Designing a minibinder against KdgF

The target is the pectin degradation protein KdgF from Mycobacteriales.

Target sequence: MQANIFDVKEMIGFKPVQGMDGRAVFGAHMQLTYVTFEPGTVVPIHSHPQEQIGLLLRGDATLLLDTGEVQLTELSSYVVPGDVRHGLVVGWEGAVFVEAFHPVRQDYVDAARGKDVVPFQ

Starting binder sequence: GISKEELIELLLRLFRYHSKKKQKAKAKGVSKEAQRRYKKFVKNFNKLLKIYRNSSLEDLDKLGQMMGI

In silico complex, binder last:
Amino acid sequence: MQANIFDVKEMIGFKPVQGMDGRAVFGAHMQLTYVTFEPGTVVPIHSHPQEQIGLLLRGDATLLLDTGEVQLTELSSYVVPGDVRHGLVVGWEGAVFVEAFHPVRQDYVDAARGKDVVPFQ
Amino acid sequence: GISKEELIELLLRLFRYHSKKKQKAKAKGVSKEAQRRYKKFVKNFNKLLKIYRNSSLEDLDKLGQMMGI
């Protein structure tokens, strides 16, 4: 078995909606996604079965939870357990995140294969 | 859970919060890039607010899941 090496700068981004660019690296069990958000992007509150660990690399954003909101600054990190509802409001500078998921997000796998994602109007 | 009206009010409060952070940054001098980012912030936020007002909570949940964060 061998290591597979990726350079996210060279990847084609997954853009499920205007204002978001995600570049995902898939292992057998885990996924790491490099996500760029335009200023003012809003991720509606939602949930998924995968546990998620996020790290804010640049910019600022507000993490939305059923229990309130949390202001994120550079190098803020968080764990969202599976099925916990969460969302995001990106500040005026935009934001760059690294997001880890376990298990892999099948919707991201499908998007990486070039399947169409119906944009929310 | 939170009602859609409560979500709208939360989004408006967060818009004001992030706008105030921009005003504080402006006191240190305003670059053309910062102006472009703020204009984009206002535009994108207003677009998403309109989507929130016109969409069901179920559709917003689906949108959030599709965005993957």

All structures and binding effects here come from computation, not measurement.

Does swapping binder F41->S and L63->I sacrifice binding strength? Yes, predicted strength falls sharply, and the binder has no reliable placement. In helix 2, F41 rests against target P39, G40, G91 and W92, while L63 in helix 3 meets target P44. Little serine probably cannot replace the ring, though either swap could contribute.

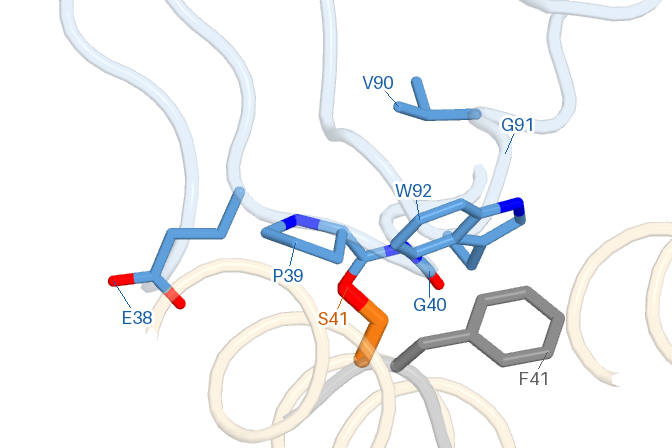
Binder F41->S, with the old side chain gray, the new one orange, and target residues including P39, G40 and W92 blue. These views use one predicted model apiece and draw its polar contacts as dashes; the text goes by what most predictions agree on, which may be fewer bonds.

Does the design with L14->F and L63->A gain or lose affinity compared with the start? It loses predicted affinity, and its position becomes uncertain. Binder L14, in helix 1, lies against target T62 and V89. Phenylalanine may crowd them, while alanine may fall short of target P44.

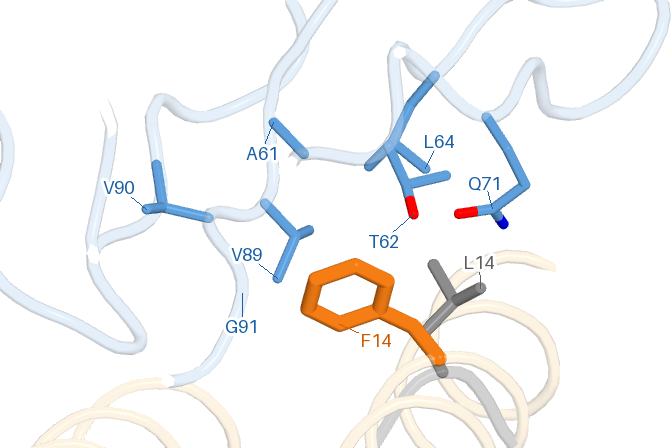
Binder L14->F beside target T62, L64 and V89.

Should K22->R and Q65->D be avoided? Not necessarily; together they are predicted to be neutral, and the start is retained. In helix 1, arginine leans on target W92 as lysine does. In helix 3, aspartate gives up glutamine's contacts with target H46 and R105, suggesting that these are dispensable here.

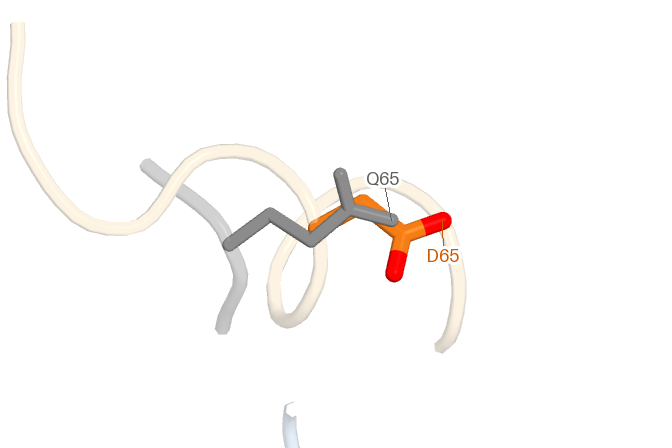
Binder Q65->D, with no target residue near enough to draw.

Is the design with Y38->W and L60->V a downgrade? Yes, it is a predicted downgrade, with no dependable bound structure. Binder Y38 in helix 2 only grazes target W92, and L60 in helix 3 touches target P44. The larger ring may fit poorly, or the shorter valine may lose its reach.

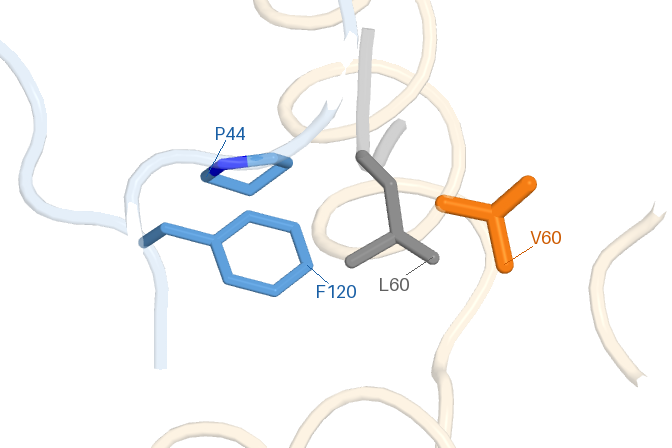
Binder L60->V beside target P44 and F120.

Would you expect F41->T and M67->L to destabilise the complex? Yes, it is predicted to be much less stable, and its geometry is unresolved. Binder M67, in helix 3, nestles among target V17, M20 and V43, where branched leucine may fit less well than flexible methionine. Losing the F41 ring is again a suspect.

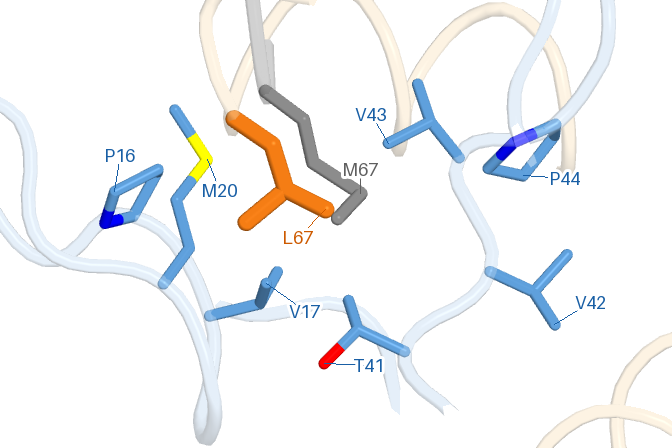
Binder M67->L among target V17, M20 and V43.

Do L7->E and K40->L raise, lower or preserve binding? They raise predicted binding greatly, and both are carried forward. In helix 1, L7 hardly reaches target I45, whereas glutamate lies against it and forms a salt bridge with target R85. In helix 2, L40 keeps lysine's packing against target E38 and P39 without the salt bridge to E38. Both the new charge pair and a nonpolar neighbour for proline may help.

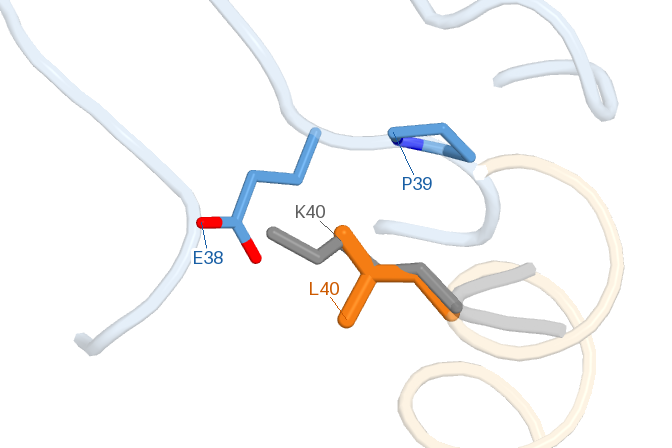
Binder K40->L beside target E38 and P39.

Do I2->L and L14->A cost binding strength? No, predicted strength improves greatly, making this the best design so far. Binder loop residue 2 goes from skimming target I45 and R85 to resting on D66. Binder A14 still touches target T62 and V89, while nearby L10, R13 and H18 add packing against target G68, E69 and D60, respectively. The smaller side chain may let helix 1 settle closer.

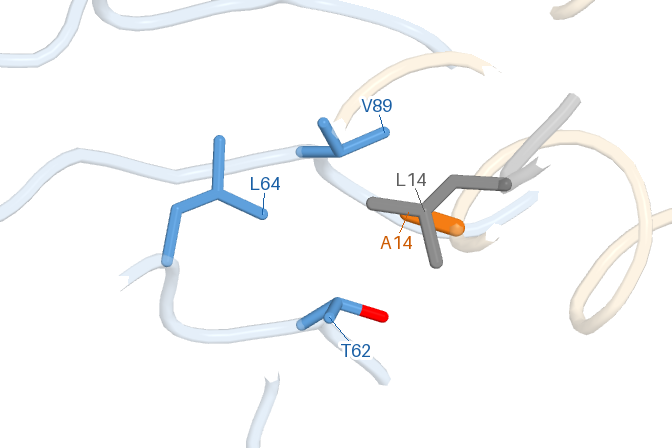
Binder L14->A beside target T62, L64 and V89.

Is affinity gained or lost with E7->K and R37->H? Much of the predicted affinity is lost, and no clear binding arrangement emerges. Lysine puts a positive charge where binder E7 pairs with target R85, which probably repels it. Histidine may also disturb the packing of binder R37, in helix 2, against target P39, W92 and E93.

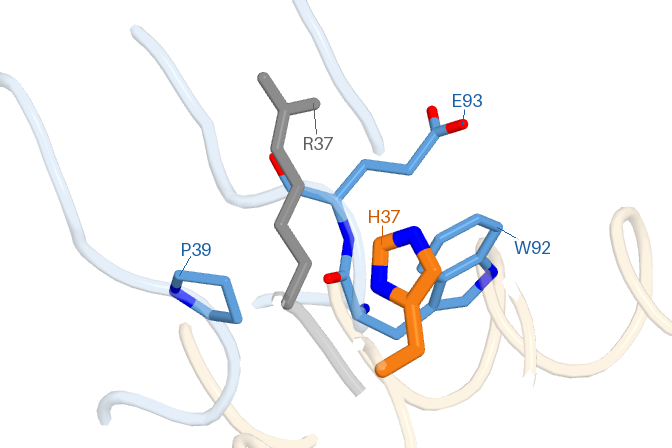
Binder R37->H beside target P39, W92 and E93.

Are Y52->W and Q65->W swaps to avoid? Yes, modelled binding drops steeply. In helix 2, W52 still meets target P44 but lacks tyrosine's hydrogen bond to the target I45 backbone. Binder W65 trades contacts with target H46 and S47, including a hydrogen bond, for packing against D107. The added bulk seems a poor substitute for those polar links.

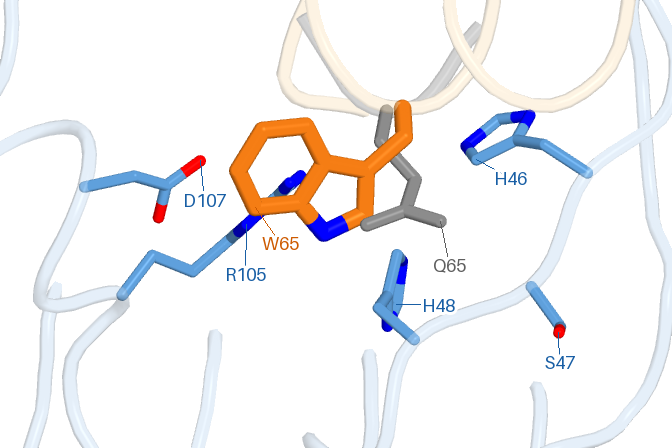
Binder Q65->W near target H46, S47, R105 and D107.

Should the design with E7->R and H18->Y count as a downgrade? Yes, it is predicted to bind less well. Binder R7 still touches target I45 but now faces R85 with a like charge. In helix 1, Y18 keeps histidine's contacts with target D60, A61, T62 and G91, adding W92 and hydrogen bonds to the target backbone. Repulsion, along with contacts lost elsewhere, plausibly outweighs these additions.

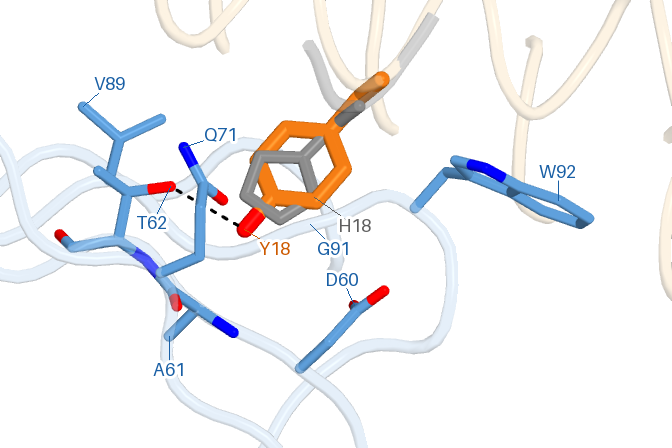
Binder H18->Y near target D60, A61, T62 and W92.

Are L11->S and K22->R likely to destabilise the complex? Yes, predicted stability plunges, and the binder cannot be placed with confidence. In the best design so far, L11 in helix 1 covers target V42. Since K22->R is tolerated in an earlier pairing, suspicion falls mainly on putting polar serine at this hydrophobic contact.

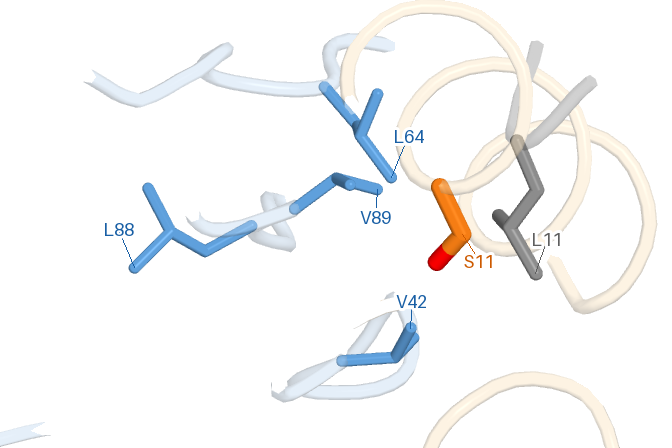
Binder L11->S near target V42, L64 and V89.

Is binding raised, lowered or preserved by E7->D and L40->A? Computed binding is lowered. Binder D7 keeps the salt bridge to target R85, but the shorter acid also sits near negatively charged target D66. Binder A40 scarcely reaches target P39, and binder N44 loses its hydrogen bond to target E38. Either site could account for the decline.

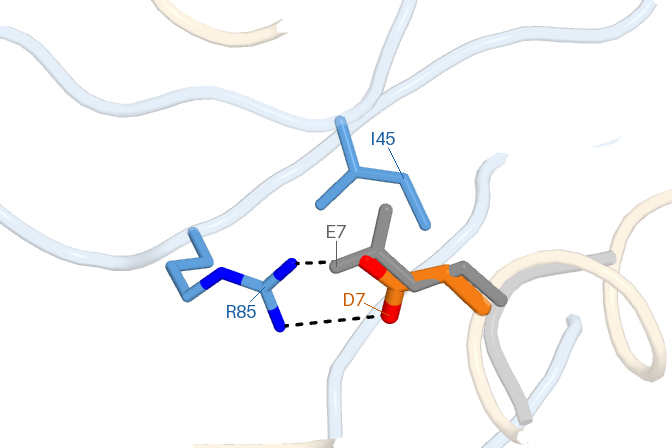
Binder E7->D beside target I45 and R85.

Do L48->I and D61->V sacrifice binding strength? No, predicted strength is about the same, and neither is carried forward. In helix 2, isoleucine touches target V42 as leucine does. In helix 3, valine stays against target H46 but drops aspartate's hydrogen bond to the target S47 backbone, apparently at little cost.

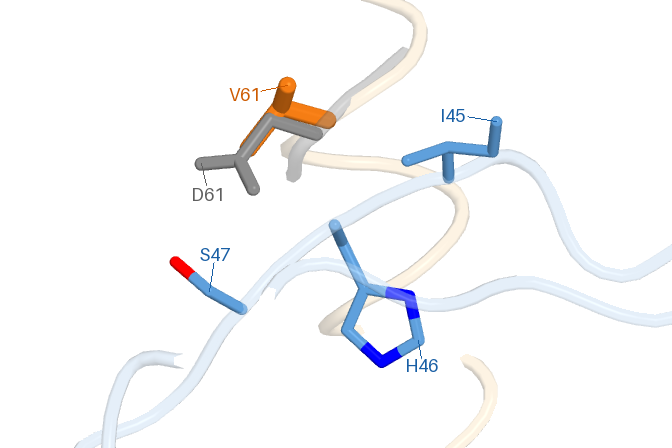
Binder D61->V beside target I45, H46 and S47.

Does the design with L11->V and F45->L gain or lose affinity? It is predicted to lose affinity. Binder V11 keeps target V42 and adds V89. In helix 2, L45 retains a backbone hydrogen bond with target G40 but loses phenylalanine's packing against V42 and V89. This hydrophobic patch seems better covered by the larger pair.

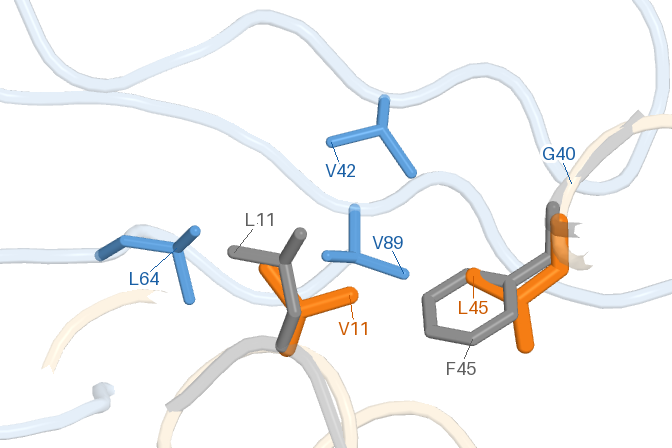
Binder F45->L and L11->V near target G40, V42, L64 and V89.

Should one steer clear of L2->R and A14->G? Yes, expected binding drops. Binder R2 gains a salt bridge to target D66 and hydrogen bonds to the nearby backbone, but approaches positive target R85. Binder G14 almost loses touch with target T62 and V89, and glycine may also loosen the helix.

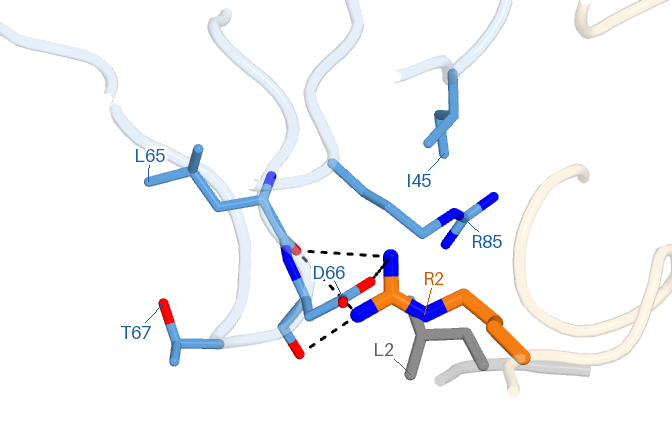
Binder L2->R near target L65, D66 and R85.

Is the design with A34->K and R37->Q a step down? No, it is predicted to be a lateral move, and is not kept. In helix 2, K34 maintains alanine's contact with target W92 and adds a salt bridge to E93. Binder Q37 lets go of target E93 but holds P39 and W92, so the changes may offset each other.

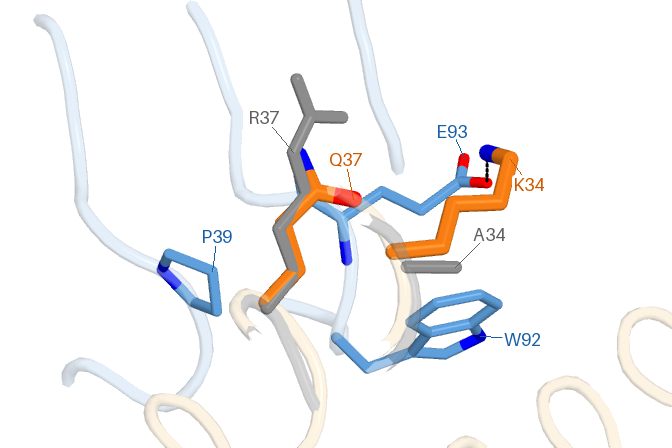
Binder R37->Q and A34->K beside target P39, W92 and E93.

Would you expect K22->F and L48->G to destabilise the complex? No, the modelled complex is stabilised, and both are carried forward. Like lysine, F22 lies against target W92, and its ring may suit tryptophan better. Binder G48 nearly abandons target V42, but binder Y52 now reaches that residue, perhaps compensating. Neither swap can be credited alone.

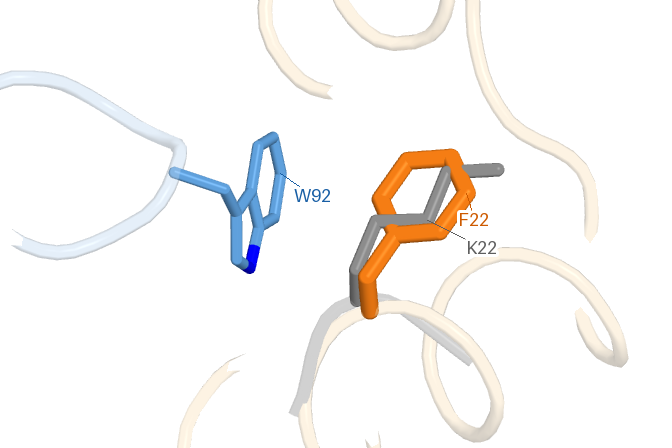
Binder K22->F beside target W92.

Do R37->Y and N44->K raise, lower or preserve binding? They lower predicted binding severely, leaving no trustworthy structure to inspect. Binder N44, in helix 2, sits against target G40 and hydrogen bonds to E38 and the P39 backbone, a fit that long lysine probably cannot copy. Tyrosine may also sit poorly against target P39 and W92.

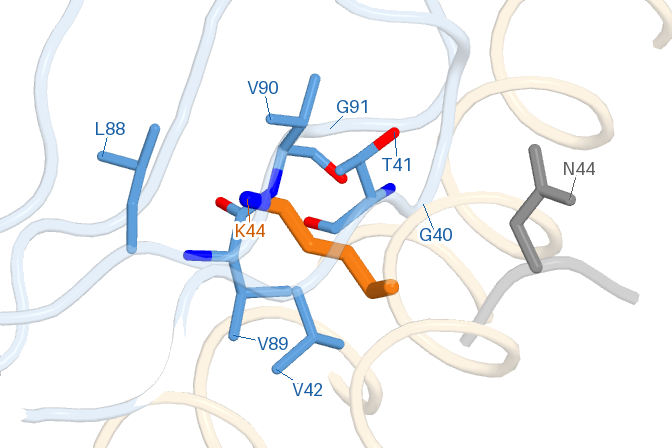
Binder N44->K near target G40, T41 and V42.

Which design ranks highest overall? The one carrying I2->L, L7->E, L14->A, K22->F, K40->L and L48->G, which is predicted to bind far better than the start.

Final binder sequence: GLSKEEEIELLLRAFRYHSKKFQKAKAKGVSKEAQRRYKLFVKNFNKGLKIYRNSSLEDLDKLGQMMGI

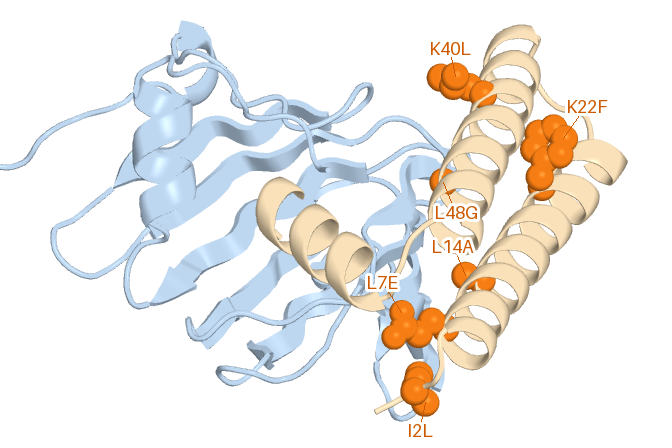
The final complex, with the target pale blue, the binder pale orange, and side chains that differ from the start as orange spheres.

What does this target want from a binder? Because the swaps come in pairs, preferences at single positions are inferences. The predictions favor a hydrophobic centre, with binder F41 over target P39, G40, G91 and W92, and binder L11 and F45 around target V42. They favor small alanine at binder position 14, glutamate at 7 opposite target R85, leucines at 2 and 40, and phenylalanine at 22 together with glycine at 48. The best design also keeps the hydrogen bonds of binder N44 and Y52, leucines 60 and 63 against target P44, and binder M67 and I69 around target V43.

The predictions argue against a positive charge at binder position 7, small polar residues at 11 or 41, and phenylalanine or glycine at 14. Designs with rings at 37, lysine at 44, or tryptophans at 52 and 65 also fare poorly, while positions 34, 48 and 61 appear more forgiving.